Interviewer: The target is hydroxyisourate hydrolase from an unclassified Acidisoma, and its sequence is: MSADATKGRLSLHVLDTARGRAGDGLAFTLARIDAAGDRVMLGHWMTDEGGRWLLDQTVIPLEAATYEVVFEADAYQRRLGQDSFYDRIAIRFRVTEPSGHYHIPLILSPYGYSTYRGG
The binder is a nanobody, which serves as the first reference, numbered straight along the chain: QVQLQESGGGLVQAGGSLRLSCTYSGQISSIILLGWFRQAPGKERETVATIKASNNYAQYADAVKGRFTISRDNAKDTVYLEMNSLKPEDTAVYYCASINITEDGDFERNWGQGTQVTVSS

This is the structural model for those sequences.
């Protein structure tokens, strides 16, 4: 990973509060929202063993835009043998400075979730 | 950082009861979750119970539902695990853990050293 402070960053981190552990293997999609309001799909991934994901900017440059992450919460919970109240969790956010650090945690509980911008 | 110290482990007969305690210190205002985990010989560490710091909402592993209770005493900065109707398969090292939000807005888990619980038949 580059230590260059001028290079931006987009990352996710999922905490599974029911199990007290990282949200390992949570599938999600990432889209950019264009000027017409349409979703431009950038790809789909899964969180790693630590519940983390980092955008590989050699593949997809981080740009000033509105983005949307959609977590496949139902598939995650069913794989772990649990029912899910949420089918998907969509988080829409703005990147205004592509050199900025955008860390988007998801605190996932059975009947609630929280998200915020970290550092 | 959060430091955690377990106590209360020991040897107990099947059908008996035991209460584990875990005192926590340090940056305790950043804790979002506390929990008890256990690791039996040759097994992976598994979740026993968790409790949310914001509202004390508790979750339990299926194997312990109805027998174990997690609780907190905020005046003493302590989380407890009341274990009733103990079975030999509850034998494990029990760990207290916290999950914190760091200054960078990320998550950090901190572990205690563990306390041995042995349930004899």
């Amino acid at each position: 990973m580059s230590a260059d402070a001028t290079k931006g960053r987009l990352s996710l981190h999922v905490l599974d509060t029911a199990r007290g552990r990282a949200g390992d293997g949570l599938a999600f999609t990432l889209a950019r929202i264009d000027a017409a309001g349409d979703r431009v799909m950038l790809g789909h991934w899964m969180t790693d063993e630590g519940g983390r994901w980092l955008l590989d900017q050699t593949v997809i440059p981080l740009e000033a835009a509105t983005y949307e992450v959609v977590f496949e919460a139902d598939a995650y919970q069913r794989r772990l043998g649990q029912d899910s109240f949420y089918d998907r969790i969509a988080i829409r956010f703005r990147v205004t400075e592509p050199s900025g650090h955008y860390h988007i945690p998801l605190i996932l509980s059975p009947y609630g979730y929280s998200t915020y911008r970290g550092g | 950082q959060v430091q955690l110290q377990e106590s209360g482990g020991g040897l107990v007969q099947a059908g008996g009861s035991l209460r584990l305690s875990c005192t926590y210190s340090g940056q305790i205002s950043s804790i979002i979750l506390l929990g008890w985990f256990r690791q039996a010989p040759g097994k992976e560490r598994e979740t026993v119970a968790t409790i949310k710091a914001s509202n004390n909402y508790a979750q339990y592993a299926d194997a312990v539902k109805g027998r174990f209770t997690i609780s907190r005493d905020n005046a003493k900065d302590t989380v407890y695990l009341e274990m009733n109707s103990l079975k030999p398969e509850d034998t494990a090292v029990y760990y207290c853990a916290s999950i914190n939000i760091t200054e960078d807005g990320d998550f950090e888990r901190n572990w205690g050293q563990g306390t041995q619980v042995t349930v004899s038949s």

Designer: Everything we say about structure or binding here is a model's prediction; none of it was measured in an experiment.

Interviewer: Start in CDR3, where D104 pairs backbone to backbone with the target's G119. What verdict would you give D to L at position 104 for binding the target?

Designer: Neutral; predicted binding is flat, so the reference stays as it is. L104 keeps the same pairing with G119. That contact belongs to the backbone, which probably explains why the side chain matters little.

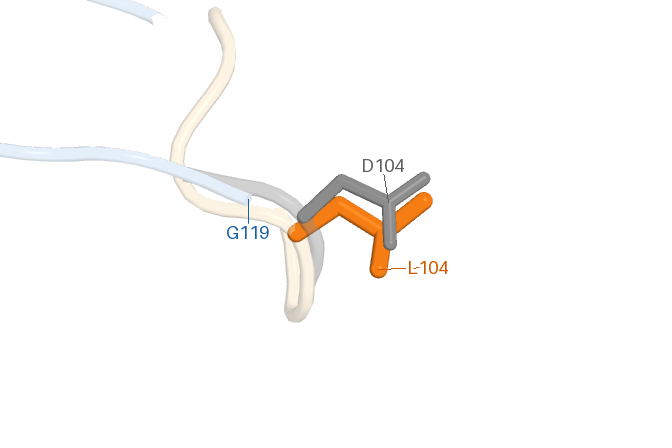
Close-up of the D to L edit at position 104 with the target's G119; the old side chain is gray, the new one orange and the target blue. Here and below, any dashes link polar atoms that lie close in one sampled model; the text goes by what most predictions agree on, which may be fewer bonds.

Interviewer: In CDR2, K52 hydrogen-bonds to the target's S109. How would K to E at position 52 change the interaction with the target?

Designer: It is predicted to strengthen it, so E52 joins the reference. E52 still hydrogen-bonds to S109 and adds a bond to the target's T17. A shorter, acidic side chain seems to suit these two small polar residues.

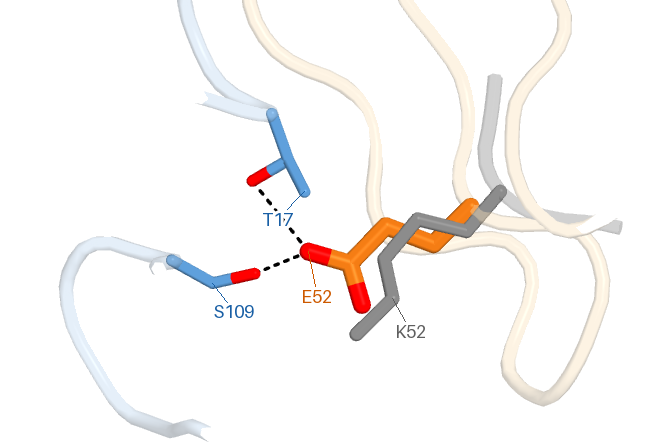
Close-up of the K to E edit at position 52 with the target's T17 and S109.

Interviewer: L33, in CDR1, rests against the target's T17. Quick sanity check on L to Y at position 33: gain, loss, or wash?

Designer: Loss, and a large one by prediction; the reference keeps L33. The model can't place Y33 with any confidence, so there are no contacts to read. Tyrosine is bulkier and brings a hydroxyl where leucine is purely nonpolar, which may be the trouble.

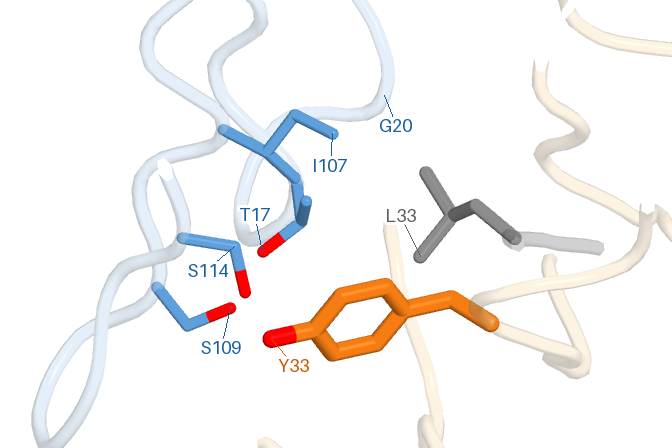
Close-up of the L to Y edit at position 33, with the target's T17, G20, I107, S109 and S114.

Interviewer: Now a pair: I to L at position 32 in CDR1, and D to N at position 106 in CDR3. I32 sits against the target's L15 and I107. D106 hydrogen-bonds to H13 and H103, touches both, and forms a salt bridge with R52, all on the target. True or false: this variant would outperform the reference in binding the target.

Designer: False, it is predicted to underperform, and neither edit is kept. L32 loses L15. N106 still bonds to H13, H103 and R52, but without a charge it can't form a salt bridge, a likely part of the cost. The two edits came together, so the blame can't be divided.

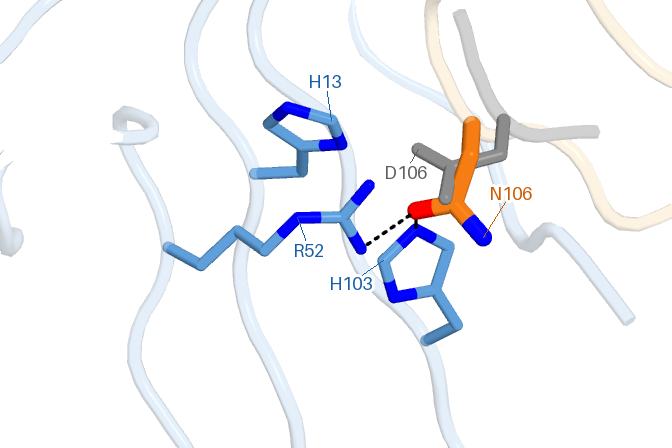
Close-up of the D to N edit at position 106 with the target's H13, R52 and H103.

Interviewer: F107, also in CDR3, packs among the target's H13, L15, P105 and I107. What verdict would you give F to L at position 107 for binding the target?

Designer: Unfavourable; predicted binding goes down, and F107 stays in the reference. L107 still lies near those residues, but only lightly. It is smaller and has no aromatic ring, so it probably fills the site less well.

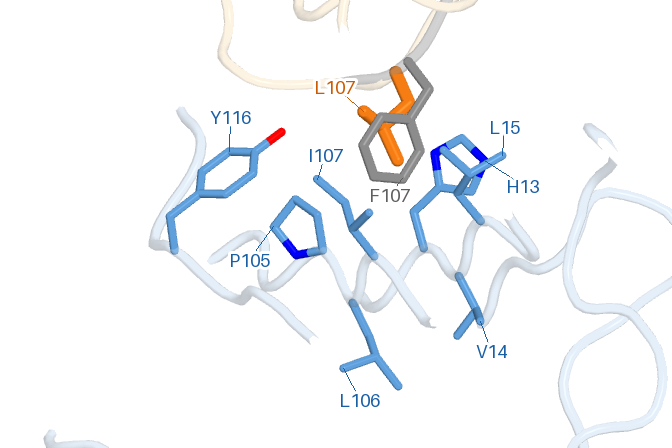
Close-up of the F to L edit at position 107 with the target's H13, V14, L15, P105, L106, I107 and Y116.

Interviewer: Back to D106, with its bonds to the target's H13 and H103 and its salt bridge to R52. How would D to L at position 106 change the interaction with the target?

Designer: It is expected to weaken it, so the reference keeps D106. L106 only rests against H103; the hydrogen bonds and the salt bridge are gone. A nonpolar side chain can't replace a negative charge facing the target's arginine, which likely accounts for the drop.

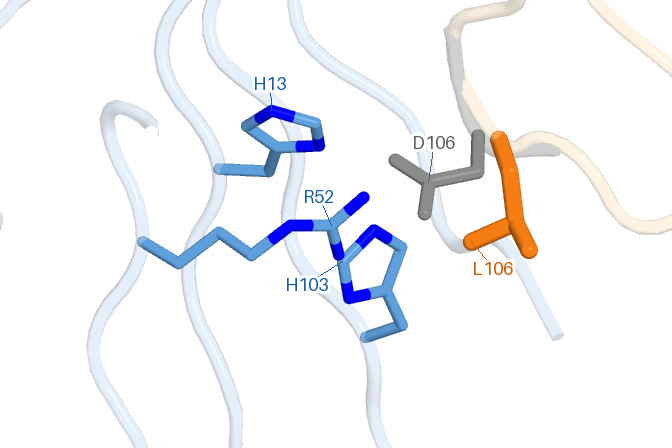
Close-up of the D to L edit at position 106 with the target's H13, R52 and H103.

Interviewer: L33 again, the CDR1 residue against the target's T17. Quick sanity check on L to T at position 33: gain, loss, or wash?

Designer: Loss, again a large one by prediction, and L33 remains. The model gives no trustworthy placement for T33. Threonine is smaller than leucine, where tyrosine was larger, so size alone doesn't cover both. What they share is a hydroxyl in place of a wholly nonpolar side chain.

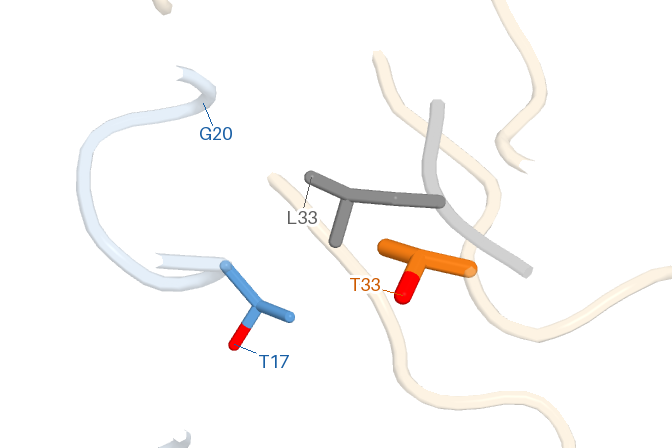
Close-up of the L to T edit at position 33 with the target's T17 and G20.

Interviewer: Two edits together: L to N at position 33, and E to Q at position 52. L33 touches the target's T17; E52 hydrogen-bonds to T17 and S109. True or false: this variant would outperform the reference in binding the target.

Designer: False, it is predicted to underperform by a wide margin, and the reference is unchanged. Neither new residue is placed reliably. N33 puts another polar group where leucine sat, which may well hurt, but the pairing leaves the effect of Q52 unknown.

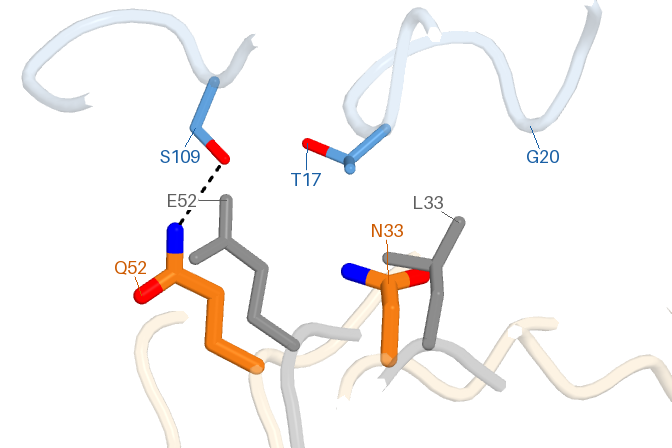
Close-up of the L to N edit at position 33 and the E to Q edit at position 52 with the target's T17, G20 and S109.

Interviewer: I99, in CDR3, packs against the target's L15 and G20. What verdict would you give I to G at position 99 for binding the target?

Designer: Unfavourable; predicted binding goes down sharply, so I99 stays. G99 holds no lasting contact with the target. Glycine has no side chain to cover L15 and G20, which is the likely reason.

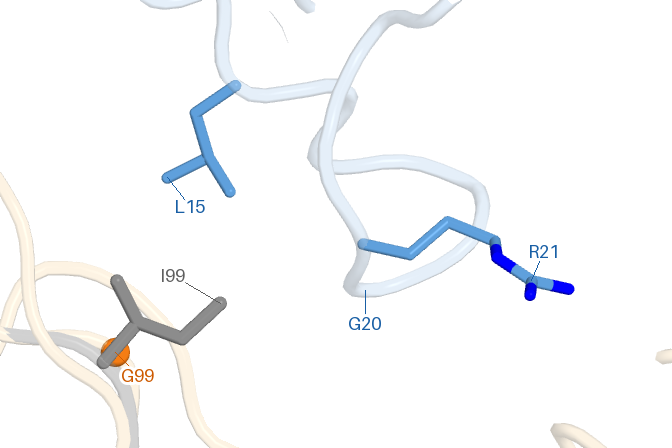
Close-up of the I to G edit at position 99 with the target's L15, G20 and R21.

Interviewer: Next, I to W at position 99 with G to R at position 105, both in CDR3. I99 covers the target's L15 and G20; G105 offers only a backbone hydrogen bond to Y116. How would this pair change the interaction with the target?

Designer: It is predicted to strengthen it, and both edits enter the reference. W99 keeps L15 and G20, adds R21, and hydrogen-bonds to the backbone of G20. R105 keeps the backbone bond, packs on Y116 and G118, and bonds to the backbone of R117. Two larger side chains probably cover more of the target, though their shares can't be separated.

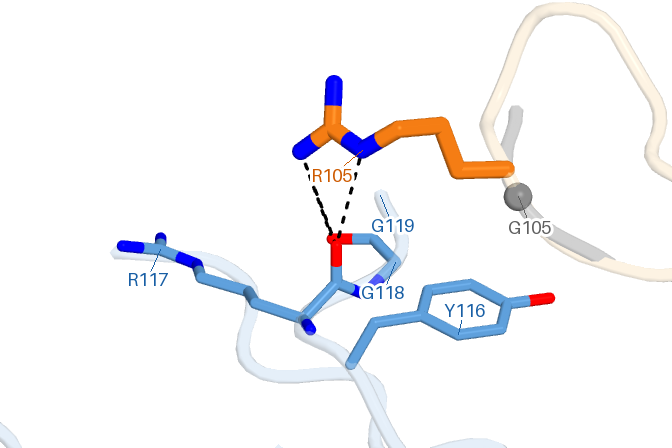
Close-up of the G to R edit at position 105 with the target's Y116, R117, G118 and G119.

Interviewer: Now W to F at position 99 with R to I at position 105. W99 packs on the target's L15, G20 and R21 and bonds to G20's backbone; R105 reaches Y116, R117 and G118. Quick sanity check: gain, loss, or wash?

Designer: Loss, a large one by prediction, so W99 and R105 stay. F99 touches the same three residues but drops the hydrogen bond. I105 still packs on Y116 and G118 but loses both of its bonds. Neither new side chain can hydrogen-bond, which may explain the fall; how much each contributes is unclear.

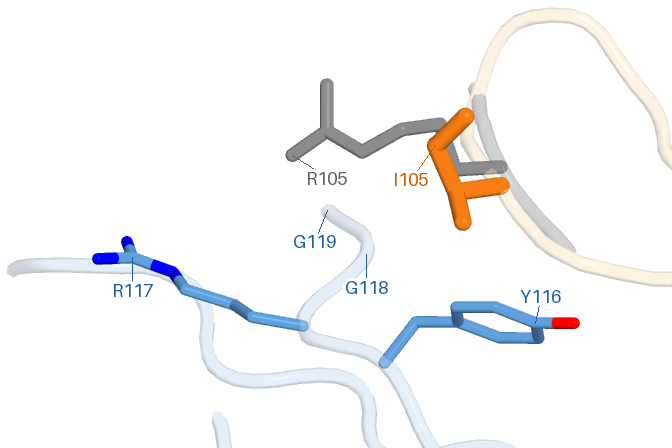
Close-up of the R to I edit at position 105 with the target's Y116, R117, G118 and G119.

Interviewer: Another pair: I to V at position 32, against the target's L15 and I107, and R to E at position 105, which contacts Y116, R117 and G118. True or false: this variant would outperform the reference in binding the target.

Designer: False, it is predicted to underperform, and the reference stands. V32 makes only light contact with L15 and I107. E105 keeps its backbone bond to Y116 and touches G118, but loses the bond to R117's backbone. Valine's smaller size and the reversed charge at 105 could each contribute.

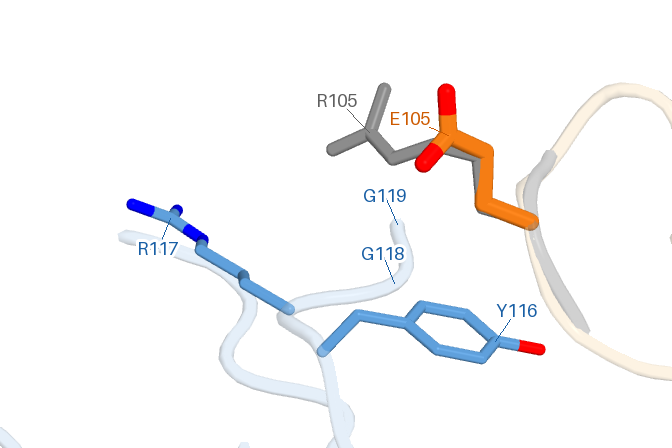
Close-up of the R to E edit at position 105 with the target's Y116, R117, G118 and G119.

Interviewer: Y to F at position 57 in CDR2, where the tyrosine only grazes the target's Y111, along with R to P at position 105, which contacts Y116, R117 and G118. What verdict would you give this pair for binding the target?

Designer: Unfavourable; predicted binding goes down, and neither edit is kept. F57 actually gains contact with P110 and Y111. P105 still packs on Y116 and G118 and pairs with G119's backbone, but proline can't supply arginine's bond to R117's backbone. That may be the cost, though the edits weren't separated.

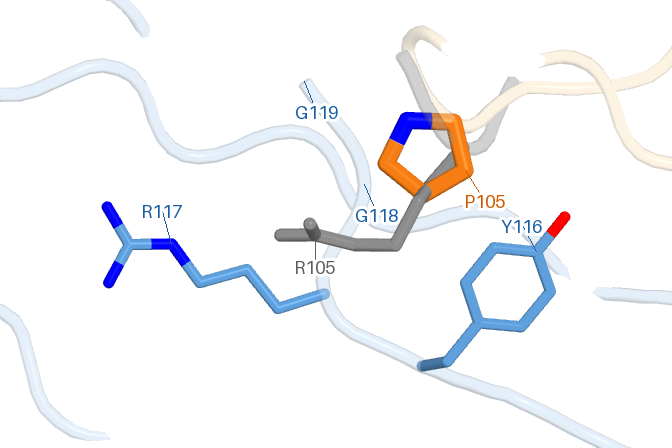
Close-up of the R to P edit at position 105 with the target's Y116, R117, G118 and G119.

Interviewer: E to P at position 52 and F to Y at position 107. E52 bonds to the target's T17 and S109; F107 packs on H13, V14, L15, P105 and I107. How would these change the interaction with the target?

Designer: They are predicted to weaken it greatly, so the reference keeps E52 and F107. P52 loses its hold on the target, as expected of a side chain without a polar group. Y107 keeps most of its packing and adds bonds to H13 and V14's backbone, so its contacts don't explain the fall.

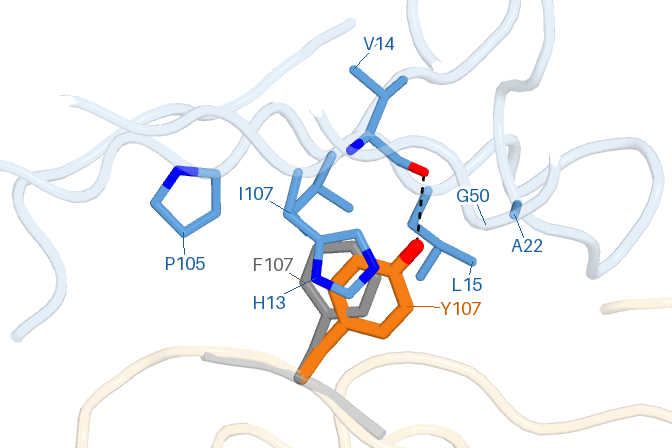
Close-up of the F to Y edit at position 107 with the target's H13, V14, L15, A22, G50, P105 and I107.

Interviewer: Y to L at position 57, where the tyrosine grazes the target's Y111, and N to D at position 100 in CDR3, which has no lasting contact. Quick sanity check: gain, loss, or wash?

Designer: Gain, by prediction, and both edits join the reference. Yet L57 only grazes P110, and D100 still touches nothing steadily. E52 now also packs on T17, but the contacts do little to explain the improvement.

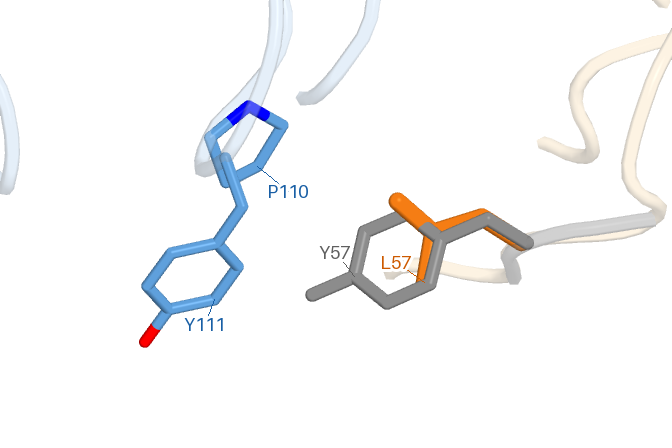
Close-up of the Y to L edit at position 57 with the target's P110 and Y111.

Interviewer: In this reference F107 packs on the target's H13, V14, L15 and P105. True or false: the variant with F to Y at position 107, on its own, would outperform the reference in binding the target.

Designer: False, it is predicted to underperform, so F107 stays. Y107 gains hydrogen bonds to H13 and to the backbones of V14 and L15, while W99 loses its bond to G20's backbone and its contact with R21. That loss nearby may outweigh the new bonds, but this is a tentative reading.

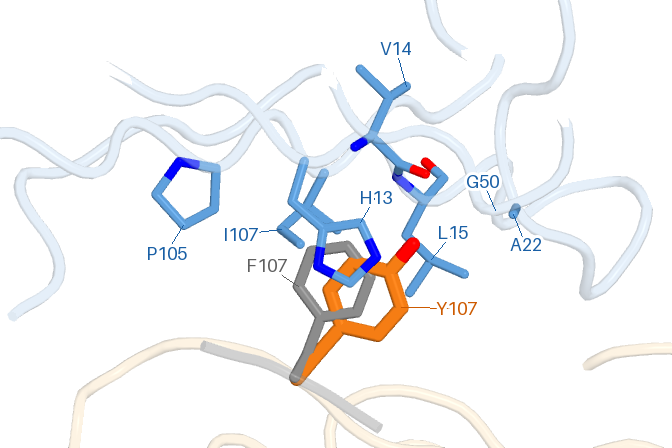
Close-up of the lone F to Y edit at position 107 with the target's H13, V14, L15, A22, G50, P105 and I107.

Interviewer: D106 bonds to the target's H13 and H103 and forms a salt bridge with R52. What verdict would you give D to N at position 106, by itself, for binding the target?

Designer: Unfavourable; predicted binding goes down, and D106 is retained. N106 keeps H103 and bonds to G119's backbone, but loses H13 and R52. Asparagine is close to aspartate in size but uncharged, so the missing charge is the likely cause.

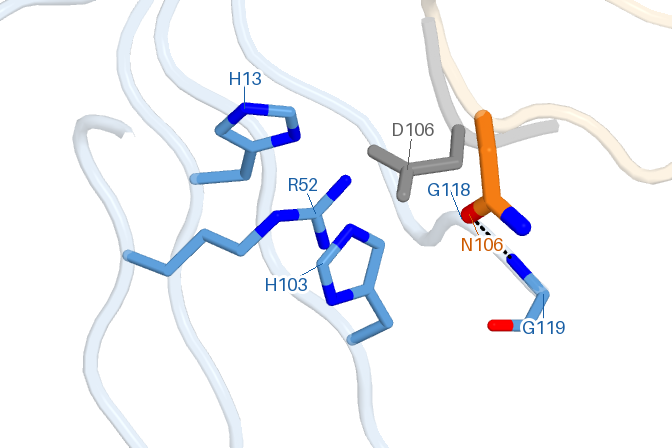
Close-up of the lone D to N edit at position 106 with the target's H13, R52, H103, G118 and G119.

Interviewer: So which design stands as the overall best?

Designer: The reference carrying E52, L57, W99, D100 and R105, predicted to bind far better than the starting design. Its sequence is: QVQLQESGGGLVQAGGSLRLSCTYSGQISSIILLGWFRQAPGKERETVATIEASNNLAQYADAVKGRFTISRDNAKDTVYLEMNSLKPEDTAVYYCASWDITEDRDFERNWGQGTQVTVSS

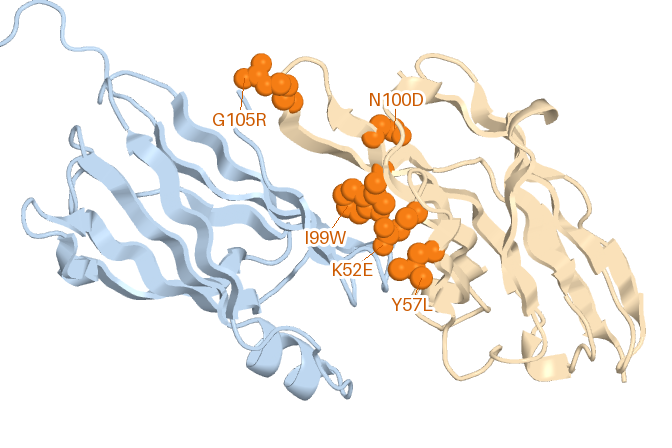
The whole final complex, with the target pale blue, the binder pale orange and the side chains that differ from the start shown as orange spheres.

Interviewer: What does this target want from a binder?

Designer: The predictions favor a nonpolar leucine at 33, against the target's T17; tyrosine and threonine each cost a lot alone, and asparagine did so in company. At 106 they favor a negative charge facing the target's R52, H13 and H103, since both leucine and asparagine fall short. At 107 they favor phenylalanine: leucine packs too lightly, and tyrosine loses despite extra hydrogen bonds.

Interviewer: And the positions that changed?

Designer: Glutamate at 52 is favored over lysine, next to T17 and S109; glutamine and proline were only tried alongside other edits. Position 99 needs a side chain with bulk over L15 and G20, and glycine there is one to avoid. Tryptophan at 99 and arginine at 105 look good as a pair, but their separate merits are untested. Isoleucine, glutamate and proline at 105 all came with lower predictions, always beside a second edit. The same caution covers leucine and valine at 32, and the joint gain from L57 and D100. Position 104 looks tolerant, because its contact with G119 runs through the backbone.